A nanobody against a RelE/StbE family toxin

The surface this nanobody covers has two parts: a helical face, where charged side chains surround a hydrophobic patch, and a neighbouring stretch of beta strands. It belongs to a RelE/StbE family mRNA interferase from Hyphomicrobiales, the toxin of a type II toxin-antitoxin system.

Target sequence: MRLVWARYALDDRDTIFSYIERENPRAAVHVDEEIVSAVRRLLDFPESGRPGRIAGTRELVIPRTPYIAAYMVMEDRIRILRVLHGAQKWPSELDDG

Starting nanobody: QVQLVESGGGLVQAGDSLRLACAASGITLNTGYVGWFRQAPGKEREYIARIIIRRDKTYYADSVKGRYTISRDNAKNTAYLQMNSLKPEDTANYYCAAEQIEISGDEVELNDYWGQGTQVTVSS

The two are predicted to dock like this:
Amino acid sequence: MRLVWARYALDDRDTIFSYIERENPRAAVHVDEEIVSAVRRLLDFPESGRPGRIAGTRELVIPRTPYIAAYMVMEDRIRILRVLHGAQKWPSELDDG
Amino acid sequence: QVQLVESGGGLVQAGDSLRLACAASGITLNTGYVGWFRQAPGKEREYIARIIIRRDKTYYADSVKGRYTISRDNAKNTAYLQMNSLKPEDTANYYCAAEQIEISGDEVELNDYWGQGTQVTVSS
């Protein structure tokens, strides 16, 4: 079982980092570590997220952050589709990049 | 295969300087990040410093800011941690860590690697 990210999800991670870094570089590092750590635990617990807003996807709440990872469980991999703020408007479909 | 090997630790006196090195083999330190963590006995691992390579920027924990400098030498595939004005509180096992980002088409894989650590002991 592999953990892979869509390019959009890597871009989301970078955008989140840049946003937080403007005010608190230490918090930016901490949140980034929380995101990566949380999605890696999906390798052990692929269905720990809730069923997603978009059919065929799941959503994992990132502990101690306002962010949610949208993902898919596939035969040989877990694919992280997006990392989005839980209070923000979500796209009508999740593109894999 | 992939190894991160720390060196440069040792016993020094308060106020001294040390330079740690993290030599990488099996990967190239040119994506993601490379950084240093430390762990004192009975305590949780503490983030110290990191270079986020795509940003060409360095970040430091408050506990070491102004005293420590992280750098890397691409030709030697090695990261360094210069530690100045060492205090007894800096005594810990120091670990190098690296994130490698691999892009394959529309997919990205992130791999974390850790060294085995090098001991730094600062006597008063």

Every structure and ranking here reflects a computed picture of the interface, and none comes from an experiment. Residues are numbered sequentially along each chain, without an antibody numbering scheme.

At the start, the binder's CDR2 loop and nearby framework lie across the helical face, around target Phe17 and Val29. Its CDR3 loop reaches the strand carrying target Trp5 and meets several of the toxin's arginines. Each mutant is made from the best design so far, called the parent, and compared with it. Changes are always in the binder.

The first mutant changes Arg54 to Ser, Arg55 to Asn, Ile103 to Pro and Asp112 to Arg, and it ranks far worse. The CDR2 arginines form salt bridges with target Asp14 and Glu21, while their shorter replacements hold no lasting contact. Arg112 gives up the bridge to target Arg40 for one to target Glu33, but sits near the like charge of target Arg13. Any of these differences could contribute.

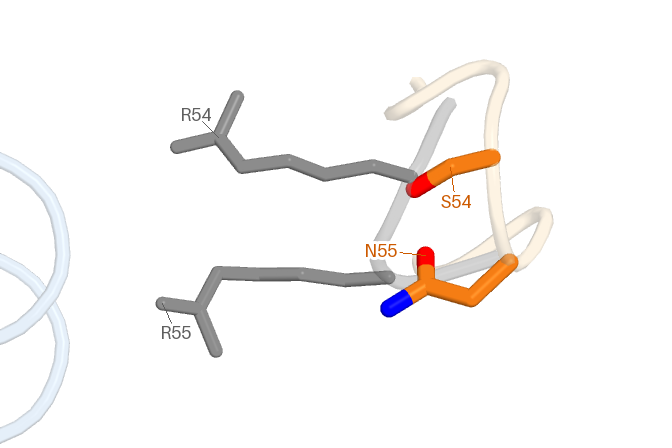
Arg55 to Asn and Arg54 to Ser, with the old binder laid onto the new pose, old side chains gray and new ones orange; target residues, blue in close-ups, are too distant to be drawn here. These views use one predicted model apiece and draw its polar contacts as dashes; the text follows the consensus of the predictions, so the two can differ.

Changing Leu110 to Pro in CDR3 ranks worse. Proline still rests against target Trp5, but the backbone hydrogen bond to target Arg40 disappears. Its ring restricts the backbone, which may make this stretch of loop a poorer fit.

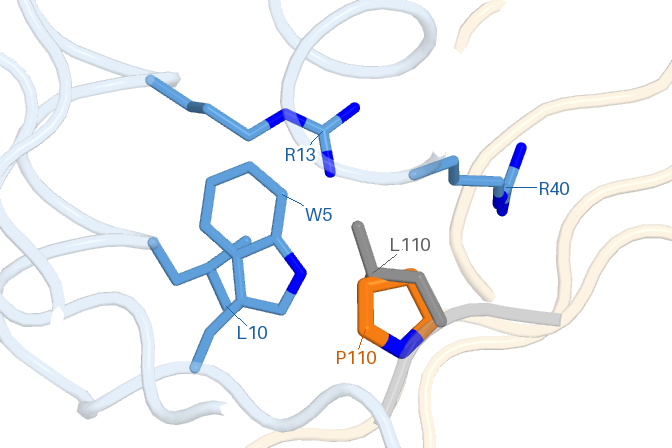
Leu110 to Pro, with target Trp5, Leu10, Arg13 and Arg40.

Next door, Glu109 to Gly ranks far worse. The glutamate pairs with Arg2 on the target's first strand, whereas the mutant cannot be placed on the toxin with confidence. The lost charge need not be the cause: glycine also removes the whole side chain and may loosen a segment that has to lie along that strand.

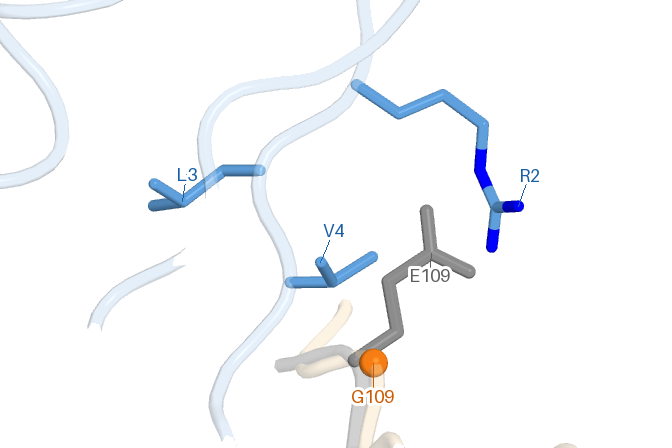
Glu109 to Gly, with target Arg2, Leu3 and Val4.

A mutant combining Ile52 to Leu, Arg54 to Tyr, Arg55 to Gln and Ile103 to Val ranks far worse. In the parent, Ile52 and Arg55 lie against target Phe17, the arginines pair with target Asp14 and Glu21, and Ile103 grazes target Arg7. No reliable complex emerges for the mutant. Removing positive charge opposite an acidic helix is a plausible cause, though it is not tested separately.

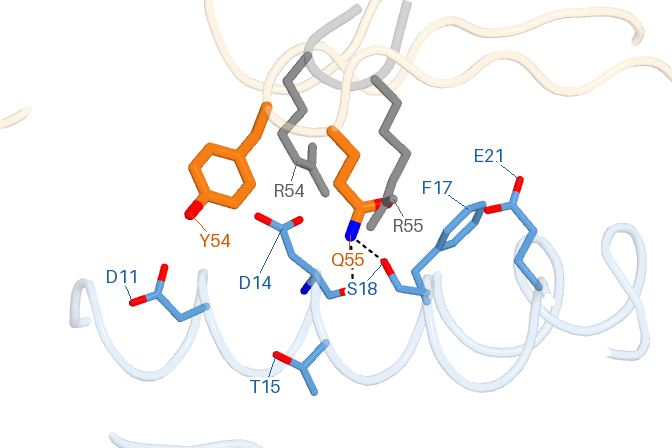
Arg55 to Gln and Arg54 to Tyr, with target residues including Asp14, Phe17, Ser18 and Glu21.

Together, Glu99 to Gln, Ile101 to Ala, Leu110 to Gln and Asp112 to Ser rank far worse. They remove the acids that pair with target Arg13 and Arg40, along with the hydrophobic side chains covering target Leu10 and Trp5. The binder's position becomes uncertain, and the cost of lost charge cannot be separated from that of lost packing.

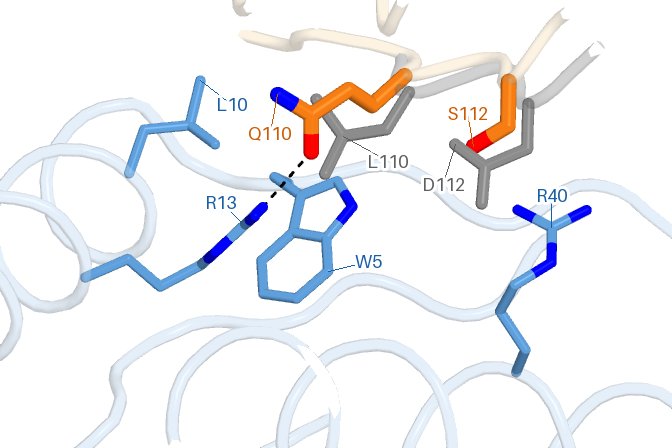
Leu110 to Gln and Asp112 to Ser, with target Trp5, Leu10, Arg13 and Arg40.

With Arg50 to Ser, Tyr59 to Arg, Leu110 to Tyr and Asp112 to Thr, the design ranks far worse. The parent's Tyr59 spreads over target Phe17, Glu21, Pro25 and Val29, and its Arg50 bridges to target Glu33. Disturbing these along with the CDR3 contacts at target Trp5 and Arg40 may explain why no convincing arrangement is found.

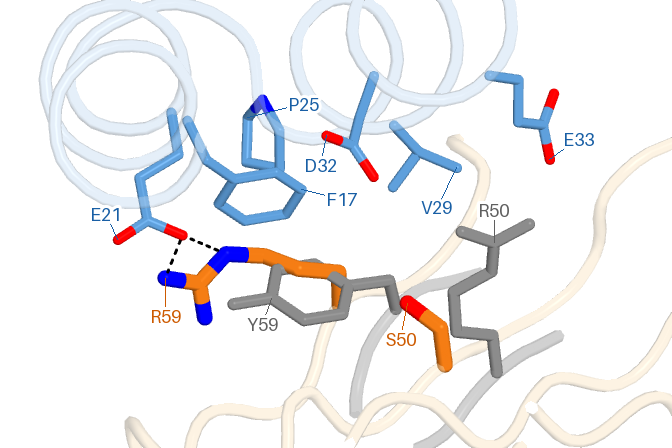
Tyr59 to Arg and Arg50 to Ser, with target Phe17, Glu21, Pro25, Val29, Asp32 and Glu33.

The next mutant carries Glu99 to Asp, Gly105 to Asp, Val108 to Met and Leu110 to Trp, and ranks far worse. In the parent, Glu99 reaches target Arg13, the Gly105 backbone bonds to target Arg7, and Val108 pairs backbone to backbone with target Trp5, which Leu110 also touches. Larger side chains may crowd this close fit, but the mutant's placement is too uncertain to tell.

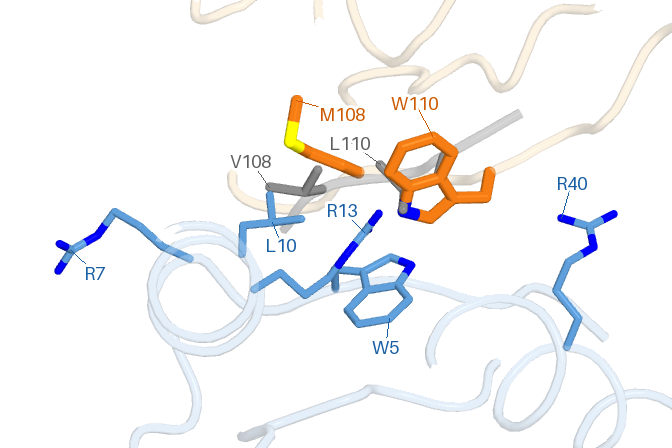
Val108 to Met and Leu110 to Trp, with target Trp5, Arg7, Leu10, Arg13 and Arg40.

On its own, Asp112 to Tyr ranks better. The salt bridge to target Arg40 goes, as does the backbone bond from binder Leu110 to that arginine, but the tyrosine lies against both Val36 and Arg40 of the target. Binder Arg55 also gains packing against target Ser18. The broader packing seems to make up for the lost polar contacts, and this mutant becomes the parent.

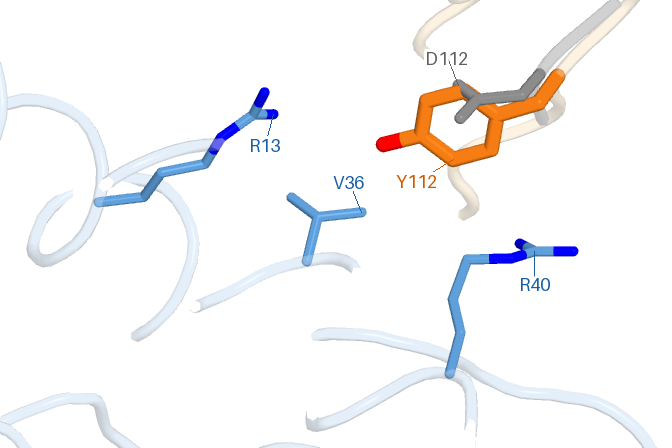
Asp112 to Tyr, with target Arg13, Val36 and Arg40.

Against this new parent, Asp106 to Gly ranks far worse. The aspartate makes a salt bridge to target Arg79 and a backbone hydrogen bond with target Arg7, while glycine only brushes target Asp96. Binder Ile101 and Ile103 also lose their contacts with target Leu10 and Arg7, suggesting that added flexibility unsettles the loop beyond the changed residue.

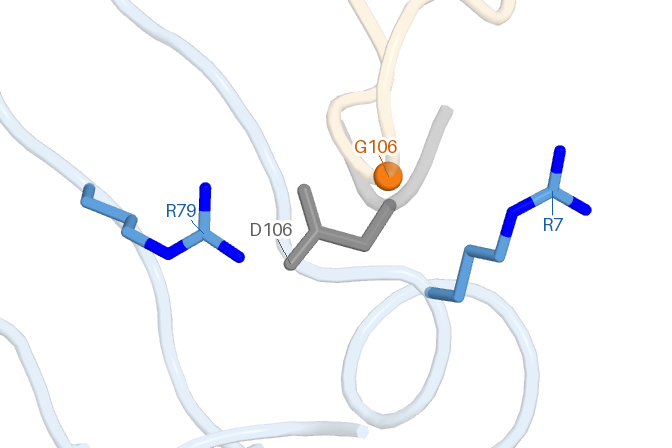
Asp106 to Gly, with target Arg7 and Arg79.

Changing Arg55 to His leaves the ranking about the same. Histidine loses the salt bridge to target Glu21, yet still lies against target Phe17 and hydrogen bonds with target Asp14 and Ser18. A polar ring apparently does enough of the arginine's job. The parent keeps Arg55.

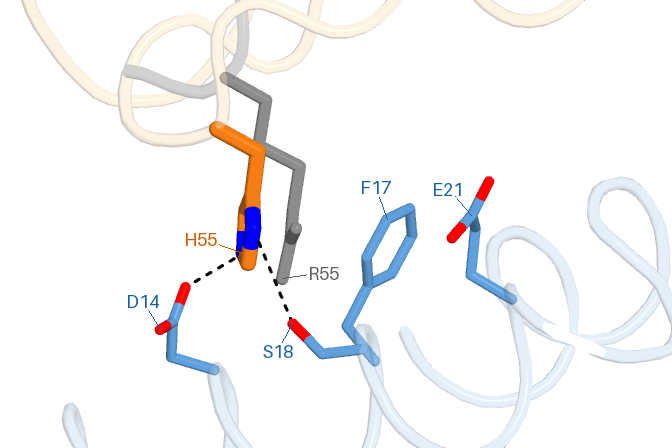
Arg55 to His, with target Asp14, Phe17, Ser18 and Glu21.

The Arg54 to Pro mutant ranks far worse. Arginine touches target Asp14 and forms a salt bridge with it, and with proline there is no dependable model of the complex. Proline both removes the charge and constrains the CDR2 backbone, so either effect could be responsible.

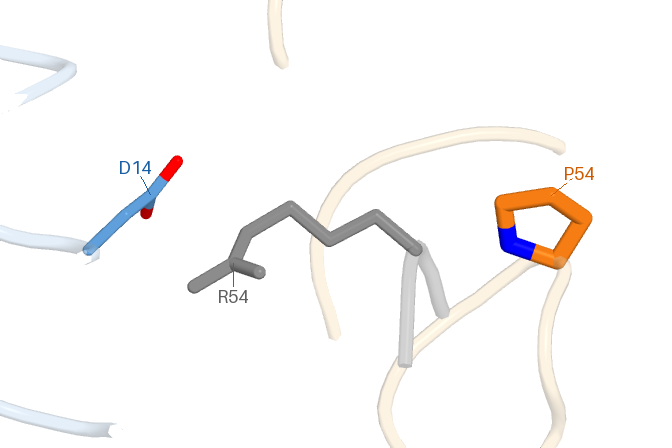
Arg54 to Pro, with the mutant laid onto the earlier design's pose beside target Asp14.

At the same position, Arg54 to Lys ranks better. Lysine keeps the salt bridge to target Asp14, though not the arginine's packing against it. That fits a preference for positive charge here, but the contacts do not explain why lysine comes out ahead. Lys54 joins Tyr112 in the parent.

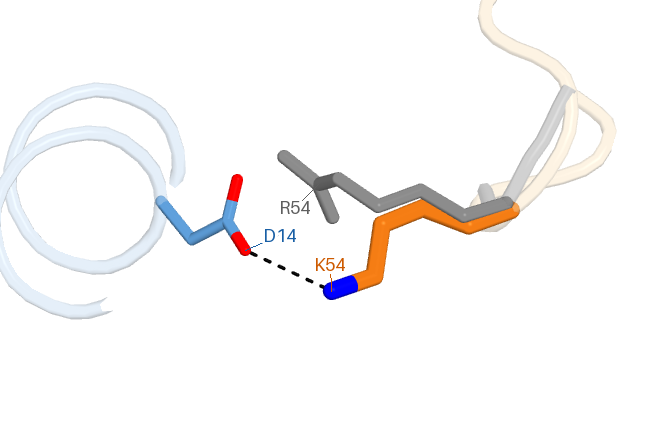
Arg54 to Lys, with target Asp14.

In CDR3, Gln100 to Arg ranks about level with the parent. Neither side chain makes a persistent contact with the target, which is consistent with so little effect. The change is not kept.

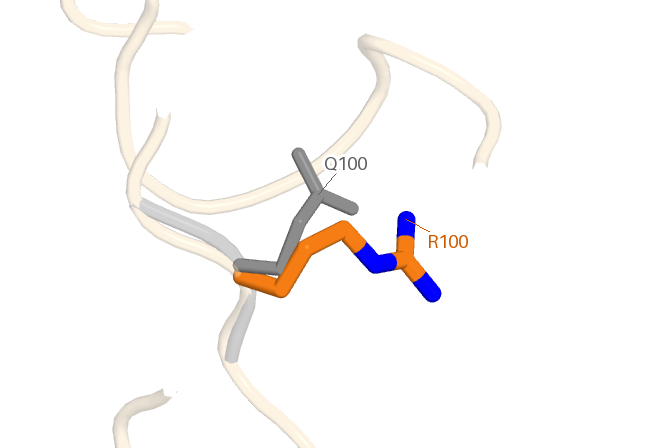
Gln100 to Arg, with no target residue near enough to be drawn.

Combining Ile103 to Leu, Asp106 to Glu, Leu110 to Val and Tyr112 to Phe gives a mutant that ranks far worse. Val110 still meets target Trp5, and Phe112 still covers target Val36 and Arg40. The backbone bond at position 106 moves from target Arg79 to target Arg7, and binder Glu109 loses its packing against target Val4. These modest shifts do not account for so large a drop, a reminder that conservative changes can be costly as a group.

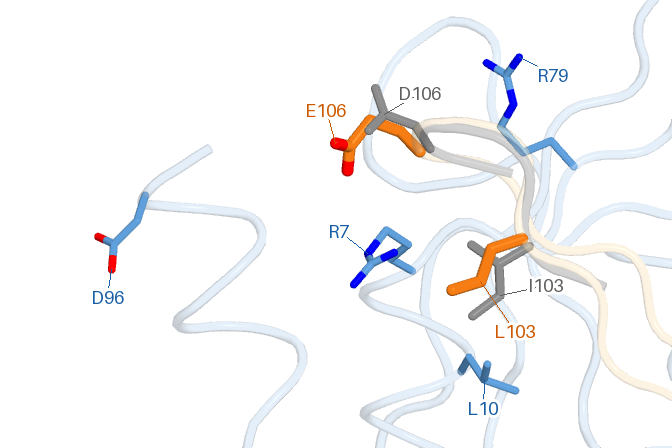
Asp106 to Glu and Ile103 to Leu, with target Arg7, Leu10, Arg79 and Asp96.

Combining Gln100 to Arg, Glu109 to Leu, Leu110 to Ile and Tyr112 to Glu gives one that ranks better. Ile110 stays against target Trp5 and restores the backbone bond to target Arg40. Leu109 gives up a salt bridge and only skims target Arg2, Leu3 and Val4. Glu112 trades the tyrosine's packing for a glancing contact with target Arg40, and Arg100 has no steady partner.

Isoleucine favors an extended backbone and may suit this segment, but no single change can be credited, and the contacts alone do not explain the gain. The result does show that the Glu109 salt bridge and the Tyr112 ring are dispensable in this setting. All four changes pass into the parent, alongside Lys54.

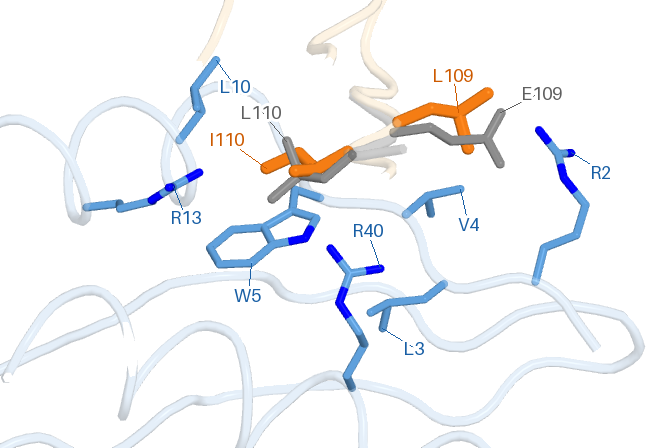
Leu110 to Ile and Glu109 to Leu, with target residues including Arg2, Val4, Trp5 and Arg40.

A mutant with Lys54 to His, Tyr59 to Glu, Ile103 to Phe and Glu107 to Gly ranks far worse. The parent uses Lys54 to pair with target Asp14, Tyr59 to cover the helical patch, and Glu107 to meet target Val4 and Arg77. The mutant has no well-defined position on the toxin. An acid at 59 could repel target Glu21, and glycine could loosen CDR3, but neither effect is isolated.

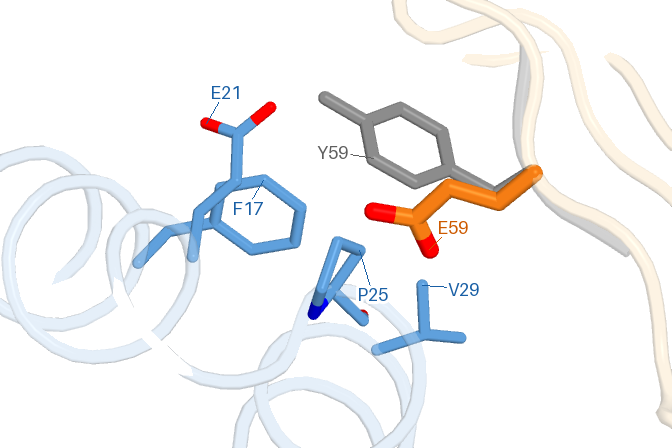
Tyr59 to Glu, with the mutant laid onto the earlier design's pose beside target Phe17, Glu21, Pro25 and Val29.

Made alone, Asp106 to Glu ranks about the same. The salt bridge and backbone bond to target Arg79 give way to light contacts with target Trp5, Ala6, Arg7, Arg79 and Gly97. Binder Gly105 loses its bond to target Arg7, and Glu107 its packing against target Val4. This tolerance suggests that the earlier glycine at 106 cost more than a particular salt bridge. Asp106 stays.

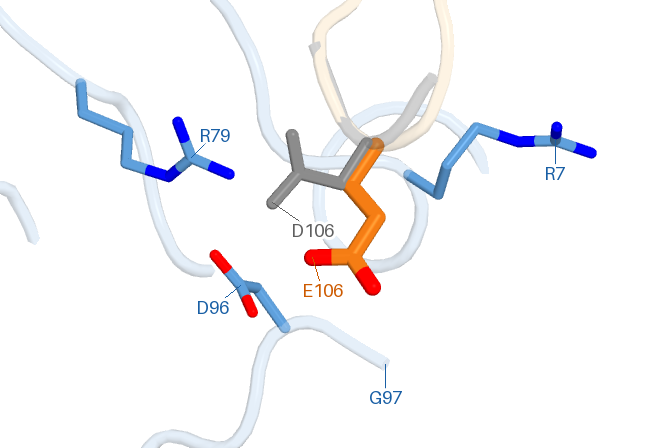
Asp106 to Glu, with target Arg7, Arg79, Asp96 and Gly97.

The ranking is essentially unchanged by Arg55 to Lys. Lysine preserves the packing against target Phe17, the hydrogen bond to target Ser18 and the bridge to target Glu21, which apparently suffices. The contacts with target Asp14 are lost, as is the bond from binder Gly105 to target Arg7. The parent again keeps its arginine.

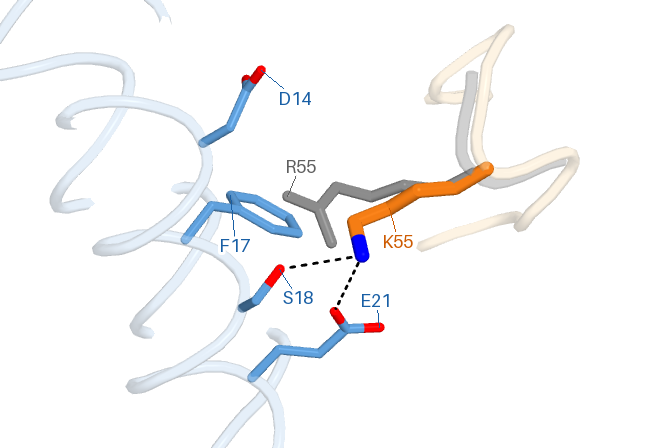
Arg55 to Lys, with target Asp14, Phe17, Ser18 and Glu21.

Changing Arg50 to Trp ranks far worse. Tryptophan still touches target Val29 but cannot replace the salt bridges to target Asp32 and Glu33. Binder Asp62 also loses packing against target Arg26, and Gly105 its bond to target Arg7. A bulky neutral ring is probably a poor partner for this acidic spot, and Arg50 is retained.

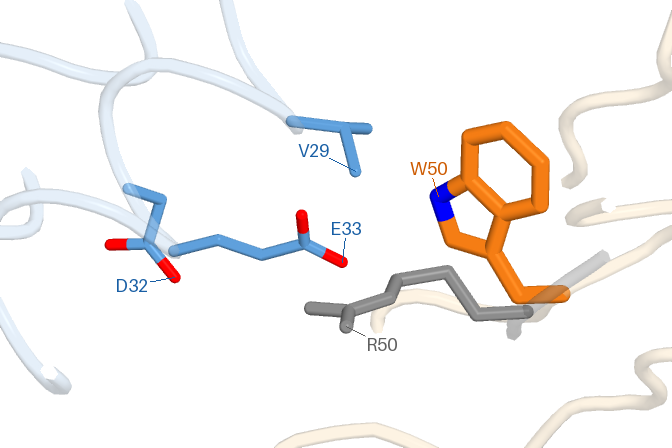
Arg50 to Trp, with target Val29, Asp32 and Glu33.

The best design overall therefore differs from the start by Arg54 to Lys, Gln100 to Arg, Glu109 to Leu, Leu110 to Ile and Asp112 to Glu, the last by way of tyrosine. It ranks far better than the starting nanobody, and its interface is predicted with confidence.

Final nanobody: QVQLVESGGGLVQAGDSLRLACAASGITLNTGYVGWFRQAPGKEREYIARIIIKRDKTYYADSVKGRYTISRDNAKNTAYLQMNSLKPEDTANYYCAAERIEISGDEVLINEYWGQGTQVTVSS

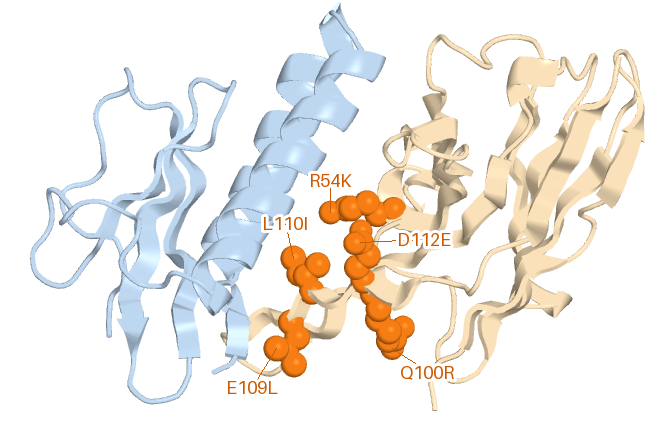
The whole final complex, with the target pale blue, the binder pale orange and the side chains that differ from the start as orange spheres.

On the helical face, the predictions favor positive charge around a hydrophobic centre. Binder Arg50 pairs with target Asp32 and Glu33, and position 54 with target Asp14, where lysine ranks above arginine. Position 55 accepts arginine, lysine or histidine, each able to cover target Phe17 and bond to target Ser18. Binder Tyr47, Ile52 and Tyr59 cover the patch around target Phe17 and Val29, while Lys57 and Asp62 pair with target Glu21 and Arg26, though none of these is tested alone.

In CDR3, the predictions favor a loop that lies along the target's strand. Val108 and Ile110 supply aliphatic side chains against target Trp5, Ile101 covers target Leu10, and acids at 99, 106 and 107 face target Arg13, Arg79 and Arg77. Either acid serves at 106. Position 112 takes tyrosine or, in the final combination, glutamate, and that combination also admits leucine at 109. The predictions argue against glycine at 106 or 109, proline at 54 or 110, tryptophan at 50, and stripping several charged and hydrophobic contacts from the centre of either loop's footprint at once.